User: The target is the bacterial flagellar secretion chaperone FliS: MFEPQEGYDAYQFAATQAKAASADPHQLVLMLMDGLLDEIARAEGHILARQYERKGQSINKCLQILGGLDSALDMDKGGELASNLHRLYDYCGQRLFEISVANDVAGFAEVRRILLELKEGWEAMARHPR

The starting nanobody, numbered sequentially like the target, is: QVQLVESGGGLVQAGGSLRLSCAASGFTVLLAAMTWYRQAPGKEREWVAAIRLKSGKTHYADSVKGRFTISRDNAKNTVYLQMNSLKPEDTAVYYCNVDVYSYWRNILDYWGQGTQVTVSA

Structure prediction before any mutation:
């Protein structure tokens, strides 16, 4: 039926994806990036509060969002940009997992910086769609 | 069926040693990391040590560095926590947590039921 799912409610994720599907492609990406940044902040707060089960849930949601961003890439038609984004999403996922394993709160700064730069680039693309 | 079984807990005098085991079964072929936490009665859960299963990279809480060693046996999907120079403040239930890579690009975490470690003065 379904494979092992994370602690994030599958109905909640599906509802978010359905709502986002009504937006243009650039708005979808921005919505997911905002959600990702929010979950990173929650994971940080949970580590600081020693709520390690909740931290695991928040990190898992981050990885789901990154998976959604990555699966939306058109690797057949997106060329070098799609490949670069895939590598960046993969890097962020790996870093978030490493941060989570070691409870390394300081590590979030790098991931947050990368995502903010990507968000800025996507905001610029929304003004000049290609 | 996914299962984590901790073992090796018990009663030991201060200065003694124990070796905990966490055996994972029923998981997919790729386990990503295994982590030990502990919780003493009336206290918040505390992170102890972690190991990345592919690379073998280890991480330790400051309170246990130099006394505890985490290691792995990937063939048995088992992680060990060697605890030396035990102190009464190490008394706690020790929990194993495992992170696995799922089919849907998620990392899921699973928790064991815990094993009691008691260090007498």
């Amino acid at each position: 039926m379904f494979e092992p799912q994370e602690g994030y409610d599958a109905y909640q994720f599906a509802a978010t994806q359905a709502k986002a599907a009504s937006a243009d492609p650039h708005q979808l990406v921005l919505m997911l990036m905002d959600g990702l940044l929010d979950e990173i902040a929650r994971a940080e707060g949970h580590i600081l509060a020693r709520q390690y089960e909740r931290k695991g849930q928040s990190i898992n949601k981050c990885l789901q969002i990154l998976g959604g961003l990555d699966s939306a890439l058109d690797m057949d038609k997106g060329g070098e940009l799609a490949s670069n984004l895939h590598r960046l999403y993969d890097y962020c996922g790996q870093r978030l997992f490493e941060i989570s394993v070691a409870n390394d709160v300081a590590g979030f700064a790098e991931v947050r910086r990368i995502l903010l730069e990507l968000k800025e680039g996507w905001e610029a693309m929304a003004r000049h769609p290609r | 069926q996914v299962q984590l079984v901790e073992s090796g807990g018990g009663l030991v005098q201060a200065g003694g040693s124990l070796r905990l085991s966490c055996a994972a079964s029923g998981f997919t072929v790729l386990l990503a990391a295994m982590t030990w936490y502990r919780q003493a009665p009336g206290k918040e859960r505390e992170w102890v040590a972690a190991i990345r299963l592919k690379s073998g990279k280890t991480h330790y809480a400051d309170s246990v560095k130099g006394r505890f060693t985490i290691s792995r046996d990937n063939a048995k999907n088992t992680v060990y926590l060697q605890m030396n120079s035990l102190k009464p403040e190490d008394t706690a239930v020790y929990y194993c947590n495992v992170d696995v890579y799922s089919y849907w690009r998620n990392i899921l975490d699973y928790w064991g039921q815990g094993t009691q470690v008691t260090v007498s003065a």

Reply: All structures and outcomes here come from prediction, not from measurement.

User: What happens with binder swaps His59 to Tyr in CDR2 and Trp104 to Leu in CDR3?

Reply: This candidate is predicted to bind worse. Originally, His59 rests against target Ala102, and Trp104 grazes target Gln5. The candidate cannot be placed reliably, so neither swap can be singled out.

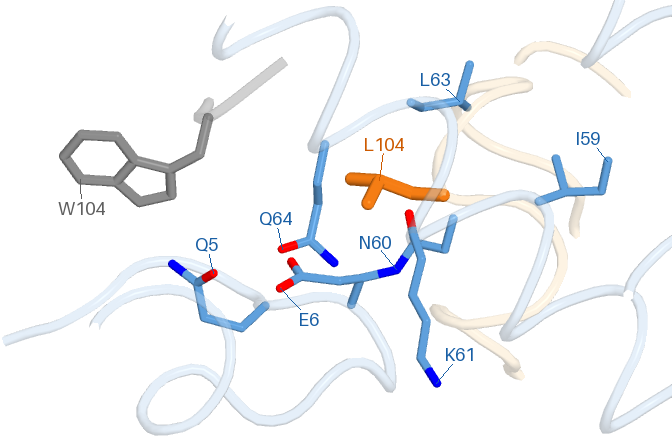
Trp104 to Leu, overlaid on the earlier pose near target Gln5, with the old side chain gray, the new orange and target residues blue. The close-ups each come from a single predicted structure, whose polar contacts are dashed; the discussion ignores those that don't recur across predictions.

User: What about Ala33 to Phe in CDR1 with Ala50 to Ile in CDR2?

Reply: The pair is expected to reduce affinity. Both alanines lie against target Val101, with Ala33 also meeting target Phe97. No dependable pose emerges afterward, perhaps because larger side chains lack room.

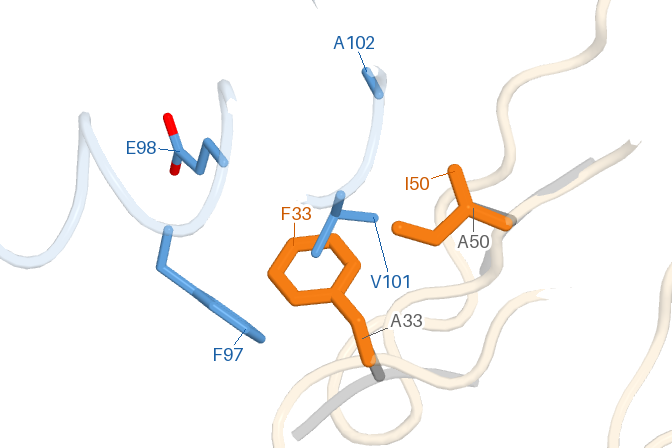
Ala33 to Phe and Ala50 to Ile, overlaid on the earlier pose near target Phe97 and Val101.

User: And Leu31 to Asn in CDR1?

Reply: It is predicted to bind better and becomes the incumbent. Leu31 has no consistent partner, whereas the polar Asn31 brushes target Gln94 and Phe97. The nanobody shifts: its Ala32 and Ala33 stop packing against target Phe97, while its Tyr101 settles onto target Leu63, Gln94 and Phe97. That repositioning may explain the gain.

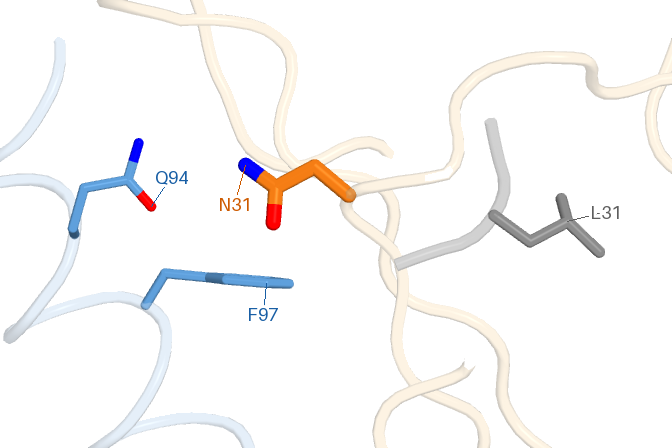
Leu31 to Asn near target Gln94 and Phe97, with the old binder overlaid on the new pose.

User: How does Arg105 to Lys in CDR3 fare?

Reply: Predicted affinity is about the same, so the incumbent stays. Arginine skims target Gln64; lysine also skims target Asn60, Leu63 and Gly67. Neither flexible, positive side chain packs firmly.

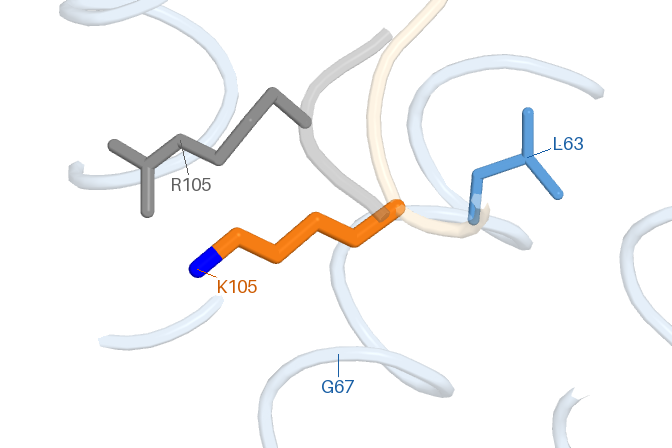
Arg105 to Lys near target Leu63 and Gly67.

User: Suppose Ala33 to Tyr comes with Ile107 to Tyr in CDR3?

Reply: That is expected to reduce affinity sharply. In the incumbent, Ala33 meets target Val101, while Ile107 contacts target Leu63 and Phe97 and makes a backbone hydrogen bond to target Asn60. The candidate has no reliable pose. Crowding at binder position 33 is again plausible, though not isolated.

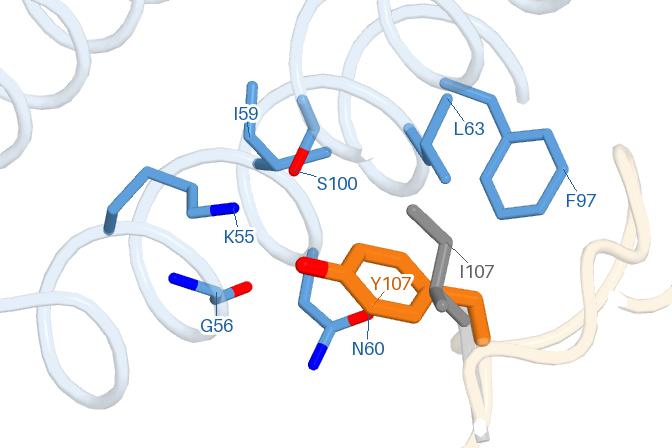
Ile107 to Tyr near target Asn60, Leu63 and Phe97.

User: What does Arg52 to Gly in CDR2 do?

Reply: The candidate is predicted to bind worse. Arginine lies along target Phe97 and forms a salt bridge with target Glu98. Glycine loses both, and binder Ala33 regaining target Phe97 apparently cannot compensate.

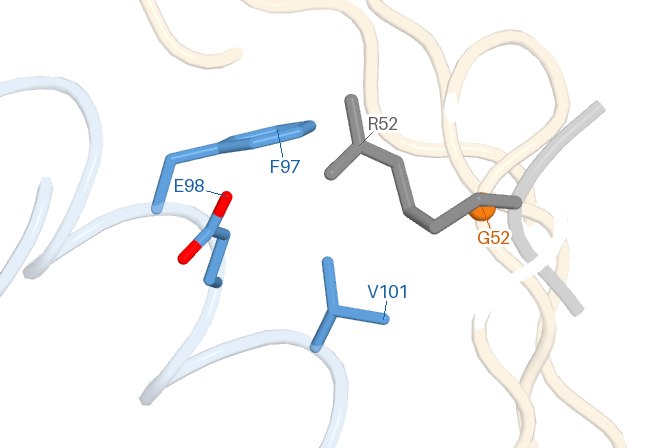
Arg52 to Gly near target Phe97 and Glu98.

User: And Lys57 to Arg in CDR2 with Tyr101 to His in CDR3?

Reply: Together they are expected to reduce affinity. Either residue at binder position 57 only grazes target Glu98. Histidine keeps tyrosine's contacts with target Leu63 and Phe97 but loses Gly93 and Gln94. Which swap is responsible is unclear.

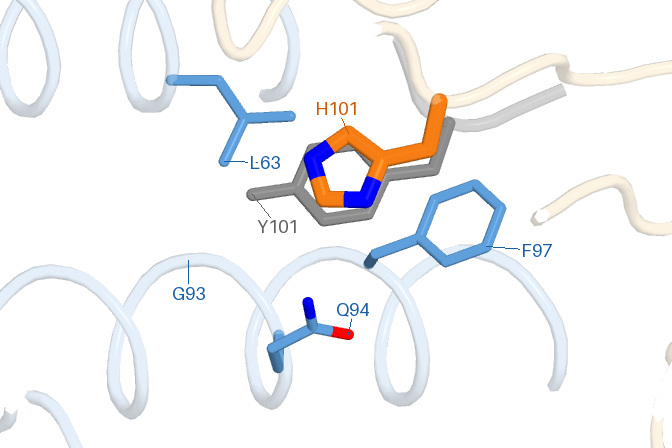
Tyr101 to His near target Leu63, Gly93, Gln94 and Phe97.

User: What about Tyr101 to Pro alone?

Reply: It is predicted to bind about equally well and is not kept. Proline retains only target Phe97, so the contacts do not explain this tolerance. Lost packing alone therefore seems insufficient to explain the histidine candidate.

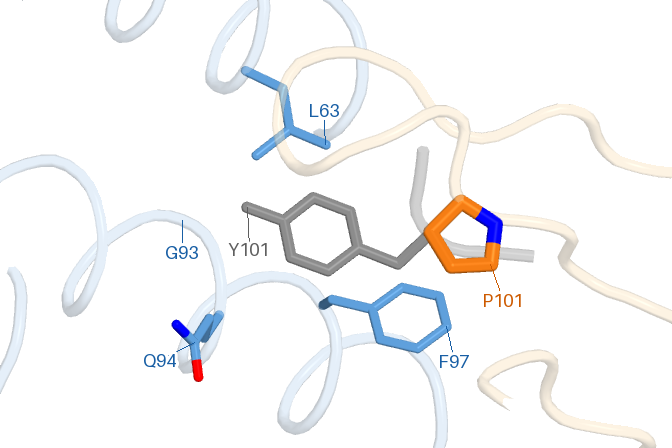
Tyr101 to Pro near target Leu63 and Phe97.

User: And Asp99 to Tyr in CDR3?

Reply: Expected affinity hardly changes, and the incumbent stands. Tyrosine preserves the contact with target Phe97, adds packing against target Ser100 and Val101, and hydrogen-bonds to target Lys55 and Ser100. These additions bring no evident benefit.

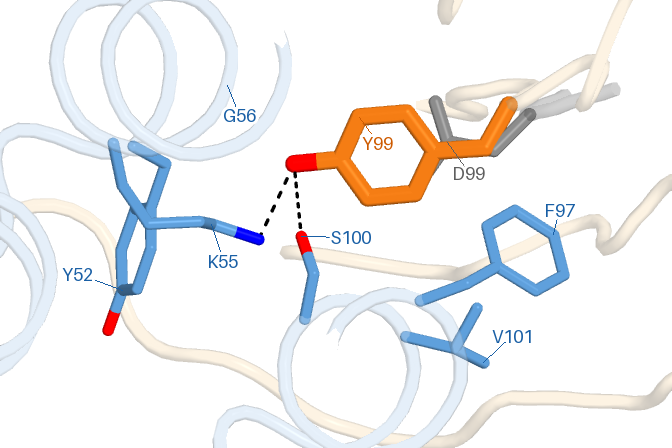
Asp99 to Tyr near target Lys55, Phe97 and Ser100.

User: What comes of Arg52 to Phe with Arg105 to Trp?

Reply: This candidate is predicted to bind far better, and both swaps carry forward. Phe52 gives up the salt bridge but covers target Phe97, Glu98 and Val101. Where Arg105 only skims target Gln64, Trp105 spreads across target Leu63, Leu66, Gly67, Asp70, Tyr89 and Asp90. Burying helical surface under rings probably helps, though neither swap is isolated.

Elsewhere, binder Asn31 and Trp47 gain hydrogen bonds to target Gln94 and the Val101 backbone, respectively. Binder Tyr37 loses its hydrogen bond to target Asn103, and binder Arg45 its packing against target Tyr52.

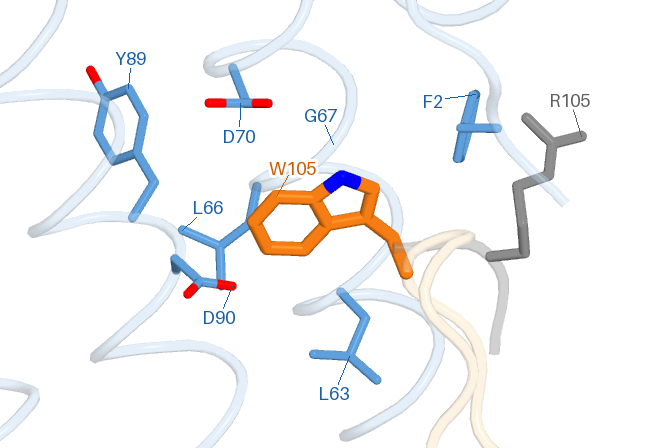
Arg105 to Trp near target Leu63, Leu66 and Tyr89.

User: How about Tyr101 to Asp?

Reply: It is expected to reduce affinity greatly. Tyrosine covers target Leu63, Gly93, Gln94 and Phe97, whereas aspartate yields no trustworthy pose. Given proline's earlier tolerance, the likely problem is a charge against a largely nonpolar patch.

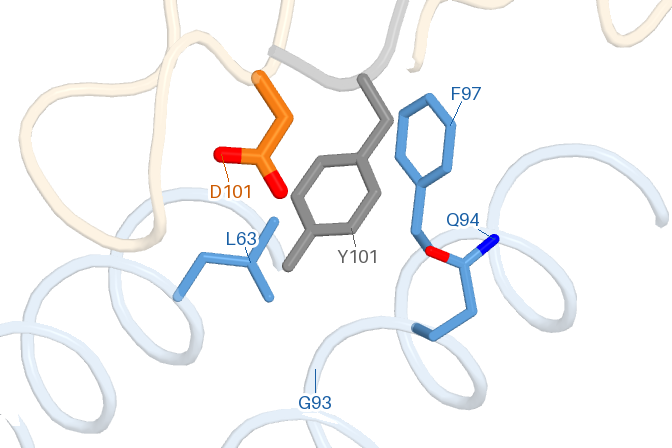
Tyr101 to Asp near target Leu63 and Phe97.

User: And Ala32 to Trp in CDR1 with Phe52 to Met?

Reply: The result is predicted to bind worse. Binder position 32 still just brushes target Phe97, and methionine keeps phenylalanine's partners, target Phe97, Glu98 and Val101. The contacts leave the decline unexplained.

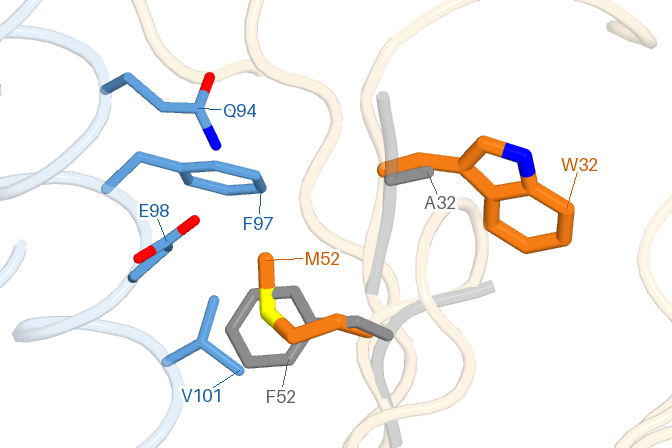
Phe52 to Met and Ala32 to Trp near target Phe97 and Val101.

User: What about Thr35 to Phe in CDR1 with Asp99 to Met?

Reply: A large reduction in affinity is expected. Phe35 presses on target Val101, which threonine only grazes, while Met99 loosens the contact with target Phe97. Binder Trp47 loses its hydrogen bond to target Val101 and its packing against target Ala102, suggesting that added bulk disturbs the framework's fit.

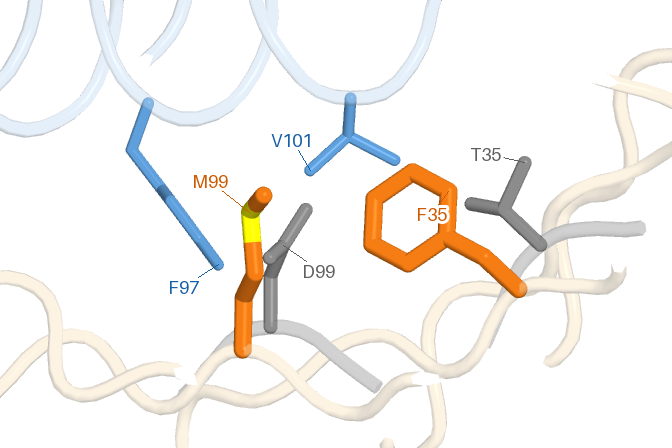
Asp99 to Met and Thr35 to Phe near target Phe97 and Val101.

User: And Val29 to Arg in CDR1 with Asp99 to Ala?

Reply: These swaps are expected to enhance affinity, giving a new incumbent. Neither residue at binder position 29 engages the target steadily. Ala99 trades packing against target Phe97 for light contact with it and target Val101. Removing a charge beside these nonpolar residues might help, but uncharged tyrosine brings no gain there, so the cause remains uncertain.

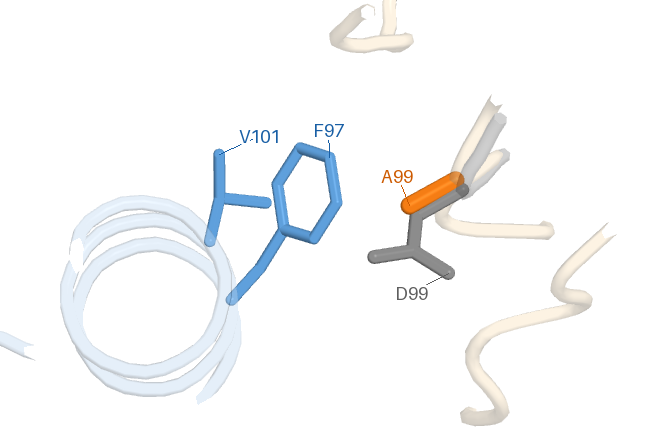
Asp99 to Ala near target Phe97 and Val101.

User: How does Tyr101 to Trp fare?

Reply: It is predicted to bind worse. Tryptophan keeps target Leu63, Gly93 and Phe97 but loses Gln94. Proline loses that contact without penalty, so the bigger ring may simply fit less well.

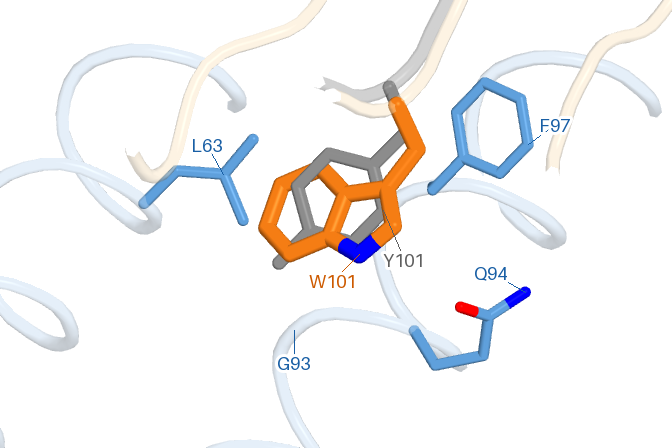
Tyr101 to Trp near target Gln94 and Phe97.

User: What about His59 to Tyr with Ile107 to Lys?

Reply: Predicted binding is far worse. Binder position 59 still meets target Ala102. Lys107 lies against target Ile59, Asn60 and Phe97, but loses the backbone hydrogen bond and target Leu63. Binder Trp105 also loses that leucine, although binder Ala99 packs closer to target Phe97. Burying lysine's charge may be costly, but the swaps are not separated.

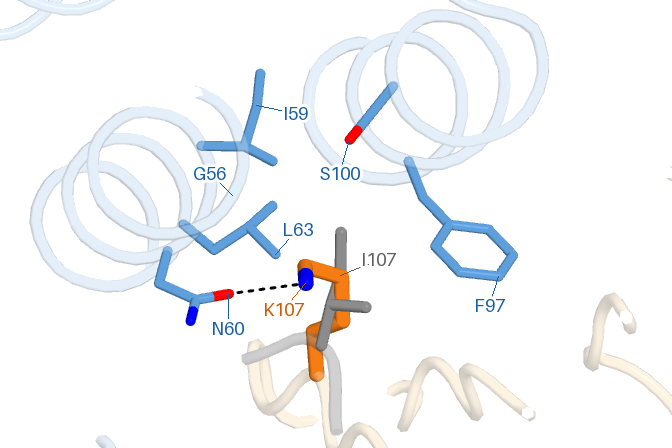
Ile107 to Lys near target Asn60, Leu63 and Phe97.

User: And Ala32 to Tyr with Ile107 to Tyr?

Reply: The combination is expected to reduce affinity. Binder position 32 still only skims target Phe97. Tyr107 keeps isoleucine's contacts and adds target Gly56, Ile59 and Ser100, hydrogen-bonding to the serine. Binder Glu44 gains a salt bridge to target Arg50, and binder Arg45 and Trp111 meet target Tyr52. However, binder Trp105 again loses target Leu63, which may outweigh these gains.

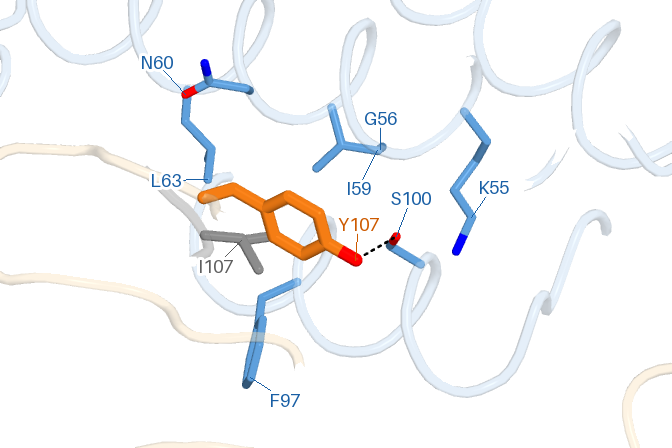
Ile107 to Tyr near target Ile59, Leu63 and Ser100.

User: Which design comes out best, and what does FliS want from a binder?

Reply: The incumbent carries Val29 to Arg, Leu31 to Asn, Arg52 to Phe, Asp99 to Ala and Arg105 to Trp. It has a confidently modelled interface and is predicted to bind far better than the start: QVQLVESGGGLVQAGGSLRLSCAASGFTRLNAAMTWYRQAPGKEREWVAAIFLKSGKTHYADSVKGRFTISRDNAKNTVYLQMNSLKPEDTAVYYCNVAVYSYWWNILDYWGQGTQVTVSA

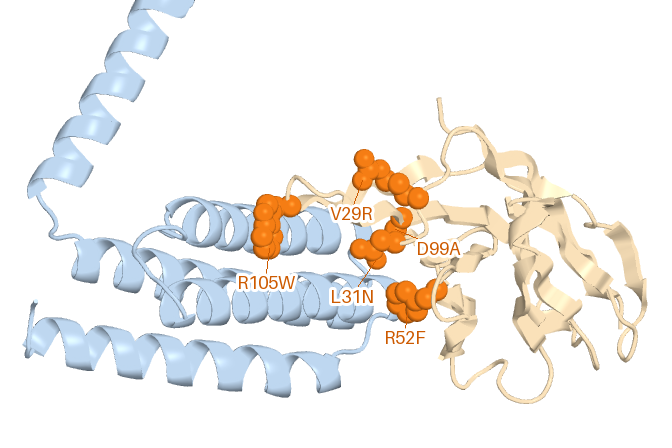
The final complex, with the target pale blue, the binder pale orange and changed side chains as orange spheres.

The predictions favor nonpolar and aromatic coverage of the target helices around Leu63, Phe97 and Val101. On the binder, that means Phe52 and Trp105 together, Tyr101 (though proline is tolerated in an earlier design), and Ile107 with its backbone hydrogen bond. Polar Asn31 pairs with target Gln94, and binder His59 rests on target Ala102. From the framework, Tyr37 and Trp47 meet target Tyr52, while Arg45 pairs with target Glu53.

They also favor keeping binder positions 32, 33, 35 and 50 small, although that evidence comes from paired swaps. They disfavor removing the side chain at binder position 52, aspartate or tryptophan at 101, and the combinations carrying lysine or tyrosine at 107. Extra contacts alone do not ensure better predicted binding.